Mutations in a minibinder against a 5-nitroimidazole antibiotic resistance protein

A phenylalanine, close in sequence to a tyrosine and two glycines, marks a loop between helices in the target, the 5-nitroimidazole antibiotic resistance protein from Eubacteriales. The design set against it is a 71-residue minibinder. All structures and outcomes here are computed rather than measured, and real binding may differ.

Target sequence: MKMRRANKEVKNWNEIMEIIRRSETIRLGIHAQPFPYVVPVSFGYEEVDGVLFLYIHGAAEGYKHTLLKENNNVCVEADILHRYVHSEAKSGSILTADYESVIGFGVAEPVFGNEAKKGIDLICSHCGYHGFECNNAILSHIKIYKITLQSITGKKRFEDSEDIKSYIAFNNVRQEKVKKD

Starting binder sequence: GKKYTKIGTLHNKRTGEDFELRALVDEDIEVSQKEVDALVAAVKAGEIPELTEQQKPTFLLLQFLLGFNNN

Predicted complex (target, then binder):
Amino acid sequence: MKMRRANKEVKNWNEIMEIIRRSETIRLGIHAQPFPYVVPVSFGYEEVDGVLFLYIHGAAEGYKHTLLKENNNVCVEADILHRYVHSEAKSGSILTADYESVIGFGVAEPVFGNEAKKGIDLICSHCGYHGFECNNAILSHIKIYKITLQSITGKKRFEDSEDIKSYIAFNNVRQEKVKKD
Amino acid sequence: GKKYTKIGTLHNKRTGEDFELRALVDEDIEVSQKEVDALVAAVKAGEIPELTEQQKPTFLLLQFLLGFNNN
Repeated sequence: MKMRRANKEVKNWNEIMEIIRRSETIRLGIHAQPFPYVVPVSFGYEEVDGVLFLYIHGAAEGYKHTLLKENNNVCVEADILHRYVHSEAKSGSILTADYESVIGFGVAEPVFGNEAKKGIDLICSHCGYHGFECNNAILSHIKIYKITLQSITGKKRFEDSEDIKSYIAFNNVRQEKVKKD
Repeated sequence: GKKYTKIGTLHNKRTGEDFELRALVDEDIEVSQKEVDALVAAVKAGEIPELTEQQKPTFLLLQFLLGFNNN
């Protein structure tokens, strides 16, 4: 009897970068008291010599800025839920998610001047937004952080559509046995 | 003469539709510090002011940069 395959760890750099490229937002985890602070943010990114840099924005004044001054170690999460996959057994019994995700850890530092303008351009470009000129008046109201990722790992449930088909077929048989018991 | 230039694409995740965002490019499109300060105040107040055509791209950019991620 073959066991159901577990979730797949993704360590391949190109696969991790594909998850990042396809993600619209990240969840940014920032150290705070008394509870951890998690905020969804739009982002831009670039990869330079195997190091992933993310760019995020916020108002020049704000809670994110205050927290990052106290502790600029951050967690980054991104995920894509394609769908829920269920068996086609009449019982309607087993459900799993067809997902892919990354979690990374790094350091967030403010950037200024031309690097802040690059960050805004990367954020806007990732979001499909082009052709704006970001001038110093706009920058006076915006804080840009560059996150240097020190580690990043991924997970996915299924490799491809054939893997999904195999999962459905296997669980239709297993599910029928469980229901009859 | 007046010319509409593509300044971005909006993707509506709910419908899957893409919209081209276009603006007039007529001479230099510059928005002063005072104009930007006023537009920022409007964004933070949740207001939609009367916008000149020159101000529309800046207002949209500020809504994006300040509205979703300004925590």

Each step makes a mutation in the working design, meaning the best binder so far, and is compared with it.

Step 1. V40A, in the binder's first helix, is predicted to be neutral. Alanine trims a branched side chain to a methyl group, but neither version can be placed reliably on the target, so there are no contacts to compare. The starting sequence remains the working design.

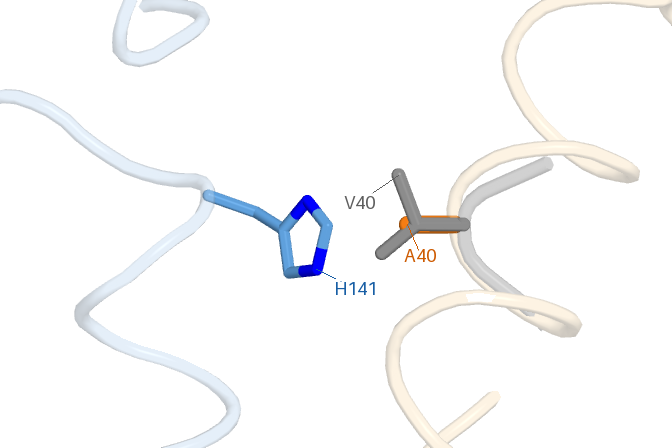
V40A beside target His141, with the old side chain in gray, the new one in orange and the target residue in blue. In every panel, a dashed line is a polar contact in that particular model; the description keeps to bonds found in a majority of the models.

Step 2. With L65R in the second helix, the design is predicted to bind worse. A hydrophobic side chain gives way to a long, positively charged one. The binding mode is uncertain before and after, so no particular contact can be blamed, and Leu65 stays.

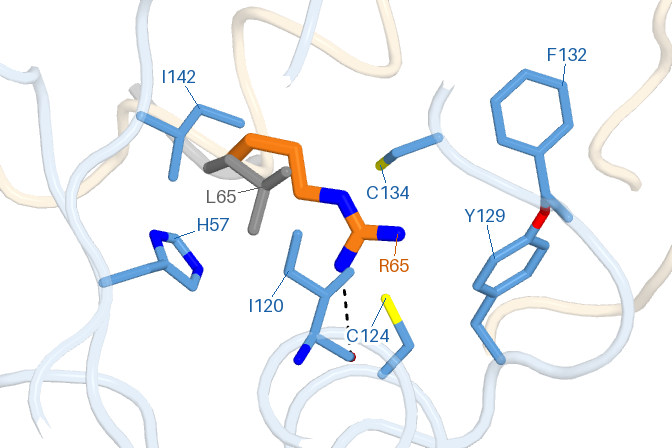
L65R among target residues including His57, Ile120, Phe132 and Ile142.

Step 3. N69D, in the loop at the binder's C-terminal end, is predicted to be harmless. The amide becomes a negatively charged carboxylate of similar shape, and the binder's position stays unresolved. The mutation is not kept.

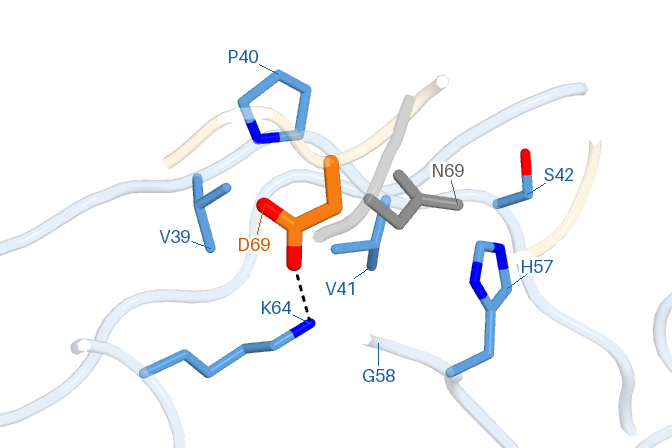
N69D with nearby target residues, including Pro40, Val41, His57 and Lys64.

Step 4. L65K is inferior by the score and is dropped. There is again no dependable model of the complex. Because lysine and arginine both fare worse than leucine, a reasonable inference is that this position prefers a nonpolar side chain to a positive charge.

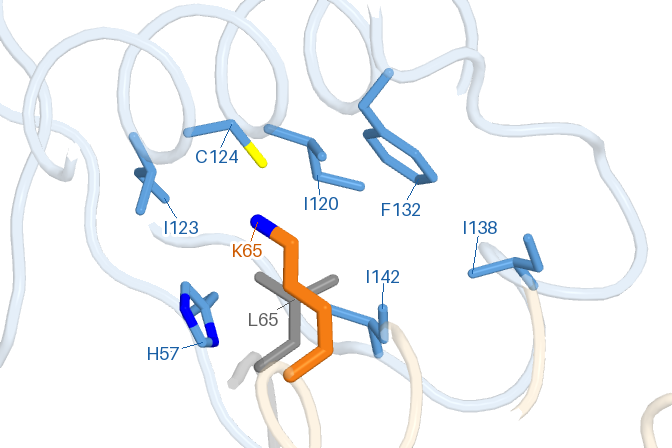
L65K among target residues including His57, Ile120, Ile123 and Ile142.

Step 5. F68L leaves the score about level. This binder loop residue loses its aromatic ring while staying hydrophobic, and neither form settles into a credible position on the target. Phe68 is retained.

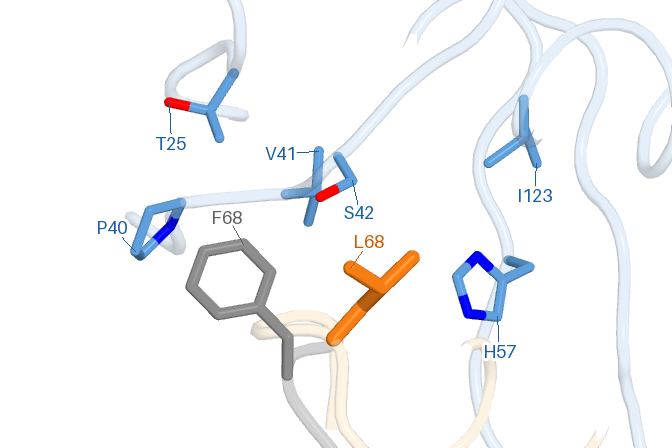
F68L near target residues including Thr25, Pro40, Val41 and Ile123.

Step 6. The V40I variant is expected to be a weaker binder and is set aside. Since alanine is tolerated here and isoleucine is larger than valine, the position may have little spare room. Without a trustworthy docking arrangement, this remains conjecture.

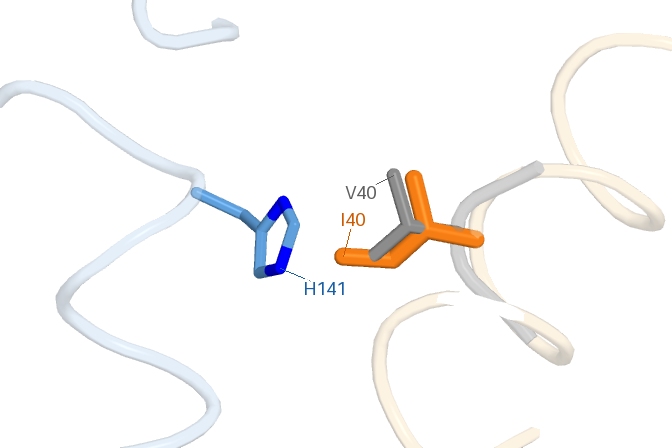
V40I shown with target His141.

Step 7. I48T, in the loop between the binder's helices, is predicted to be neutral. The smaller, more polar threonine leaves the binding mode as unclear as before, and the working design is still the starting sequence.

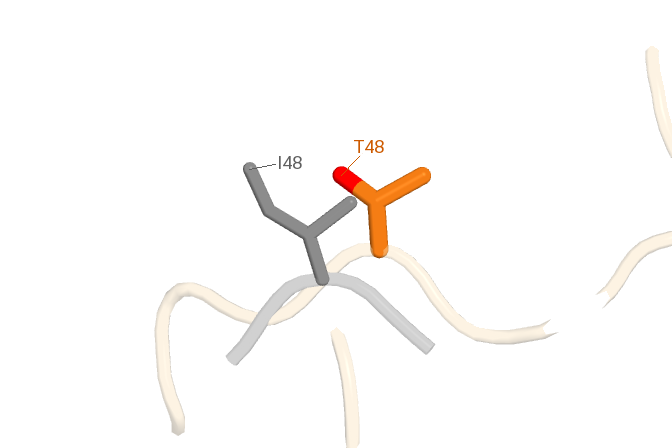
I48T, with no target residue close enough to be drawn.

Step 8. L10I, in the first strand, is predicted to be beneficial. The binder, previously without a reliable placement, now takes a defined position in which Ile10 rests against target Tyr129. Isoleucine branches at the β-carbon, a shape that suits strands, so it may steady this segment while offering a nonpolar surface to the tyrosine ring. L10I joins the working design.

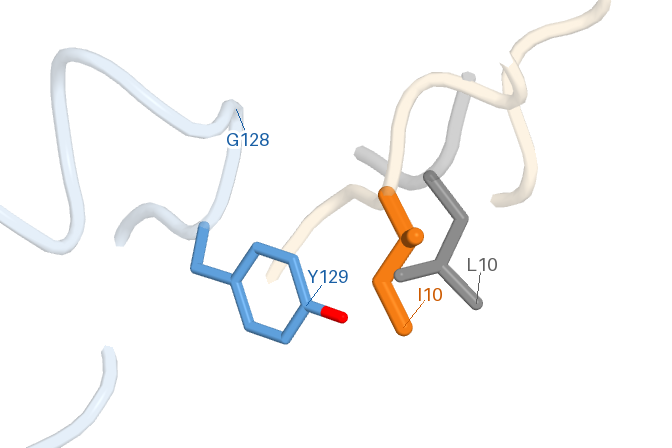
L10I beside target Gly128 and Tyr129.

Step 9. N69D, now made on the L10I background, is predicted to be deleterious. Binder Asn69 hydrogen bonds to the backbone of target Pro40 and lies against Pro40 and Val41, whereas with aspartate the complex becomes uncertain. Aspartate cannot donate a hydrogen bond from its side chain and brings charge to a nonpolar patch. The same mutation probably costs nothing in step 3 because that design has no settled interface to lose. Asn69 stays.

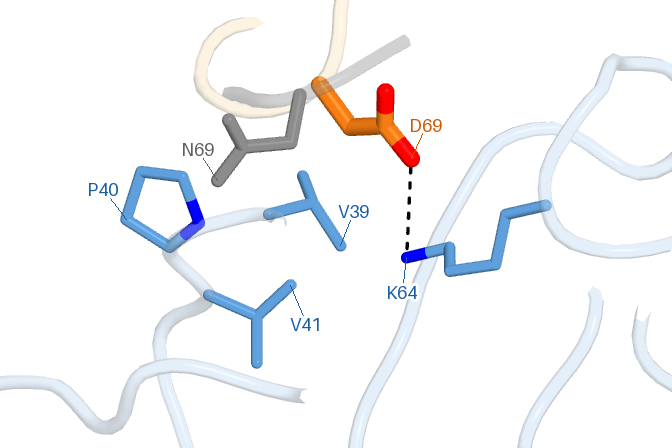
N69D with target Val39, Pro40, Val41 and Lys64.

Step 10. E30T, in a binder loop, is predicted to be harmful and is not adopted. Glu30 only grazes target Asn135, yet with threonine the binder no longer has a reliable placement. So slight a contact does not explain the result.

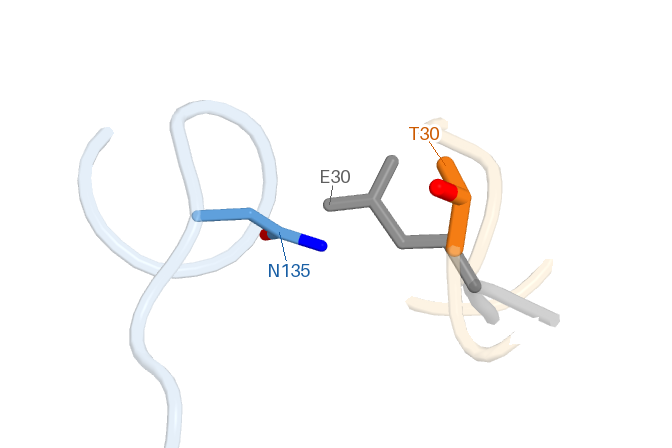
E30T next to target Asn135.

Step 11. The design carrying N69Y is predicted to bind worse. The asparagine's contacts with target Pro40 and Val41 again give way to an ill-defined complex. As both a charged residue of similar size and a bulky neutral one are unfavorable on this background, the small amide seems to fit best, and it is retained.

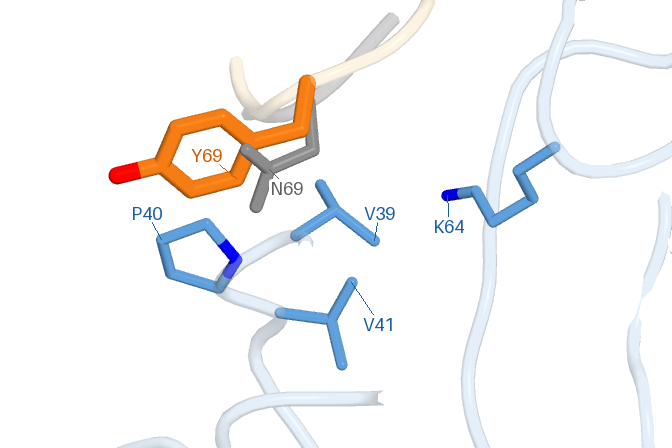
N69Y with target Val39, Pro40, Val41 and Lys64.

Step 12. L21V, in the second strand, is superior by the score. Leucine and valine both touch target Phe132, but after the mutation binder Ile10 also reaches that ring. The shorter, strand-favoring valine may let the phenylalanine settle closer to the first strand. The working design becomes L10I/L21V.

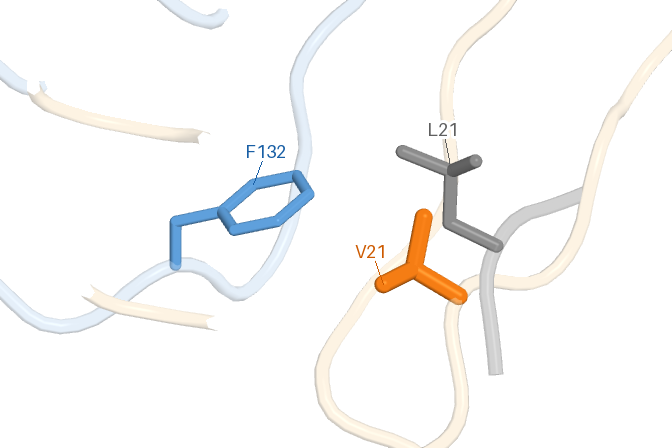
L21V beside target Phe132.

Step 13. With G8V in the first strand, the design is predicted to bind far better. Gly8 only brushes target His130, Gly131 and Phe132, whereas Val8 packs against Gly131 and Phe132. Elsewhere, binder Arg14 comes to lie against target Glu24, and the backbone of binder Val31 gains a hydrogen bond to target Asn135. Valine plausibly fills space left empty by glycine and stiffens the strand, which could help seat more distant parts of the binder. G8V is carried forward.

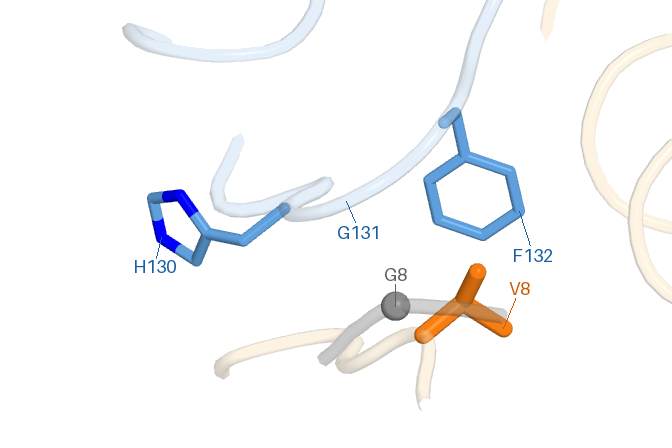
G8V alongside target His130, Gly131 and Phe132.

Step 14. V36M, in the first helix, is expected to give a weaker binder. Both side chains contact target Ala137 and Ile138, and binder Gln33 gains a hydrogen bond to the Ala137 backbone. However, binder Ile10, Thr58 and Leu61 lose their packing against target Phe132, Ile138 and Cys134, respectively. The longer methionine may prop the surfaces apart, at a cost the new bond does not repay. Val36 stays.

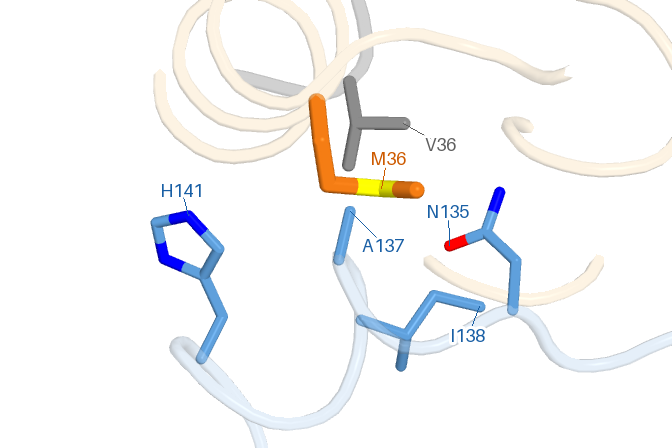
V36M with target Asn135, Ala137, Ile138 and His141.

Step 15. L60V, in the second helix, is predicted to be harmless. Valine keeps the contact that leucine makes with target Phe132, suggesting that either aliphatic side chain can serve here. With no clear gain, Leu60 is retained.

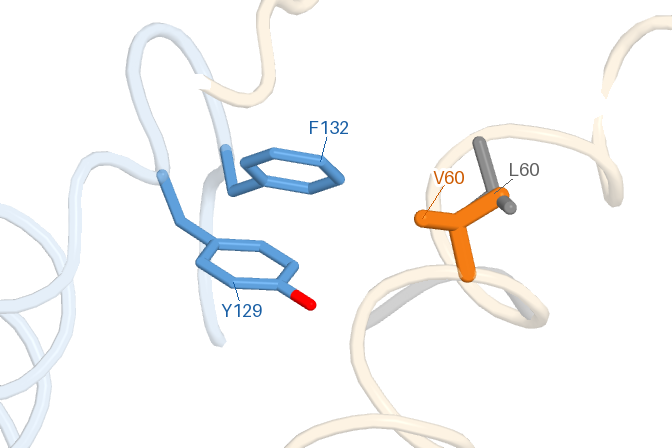
L60V near target Tyr129 and Phe132.

The best design overall is G8V/L10I/L21V, reached in step 13. It is predicted to bind far better than the start, and its interface is modelled with confidence.

Final binder sequence: GKKYTKIVTIHNKRTGEDFEVRALVDEDIEVSQKEVDALVAAVKAGEIPELTEQQKPTFLLLQFLLGFNNN

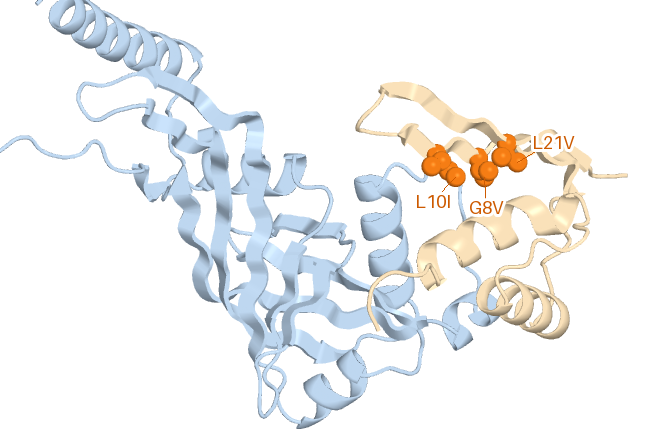
The whole final complex, with the target in pale blue, the binder in pale orange and the side chains of G8V/L10I/L21V as orange spheres.

The predictions favor a binder that lays a strand along the target loop from Gly128 to Asn135 and surrounds target Phe132 with aliphatic side chains. Binder Thr9 and His11 pair backbone to backbone with target His130 and Gly128. Compact β-branched residues are preferred at strand positions 8, 10 and 21, with the largest gain coming from valine in place of Gly8.

The binder's helices extend the modelled nonpolar surface. Leu60, where valine also serves, and Leu61 meet target Phe132, while Phe64 sits against target Ile123, Cys124, Cys127 and Tyr129. Binder Leu65 and Leu66 reach target Ile142, and binder Val36, Thr58 and Leu62 cover target Ile138. Polar contacts, untested by mutation, include salt bridges from binder Lys6 and Arg14 to target Glu133 and Glu24, and hydrogen bonds from binder Gln33 and Asp37 to target Ser140 and His141.

The predictions argue against positive charge at binder position 65 and against enlarging Val36 to methionine or Val40 to isoleucine, although positions 40 and 65 are tested only before a binding mode emerges. They also favor keeping Glu30 and Asn69, even though neither is among the main contacts of the final interface.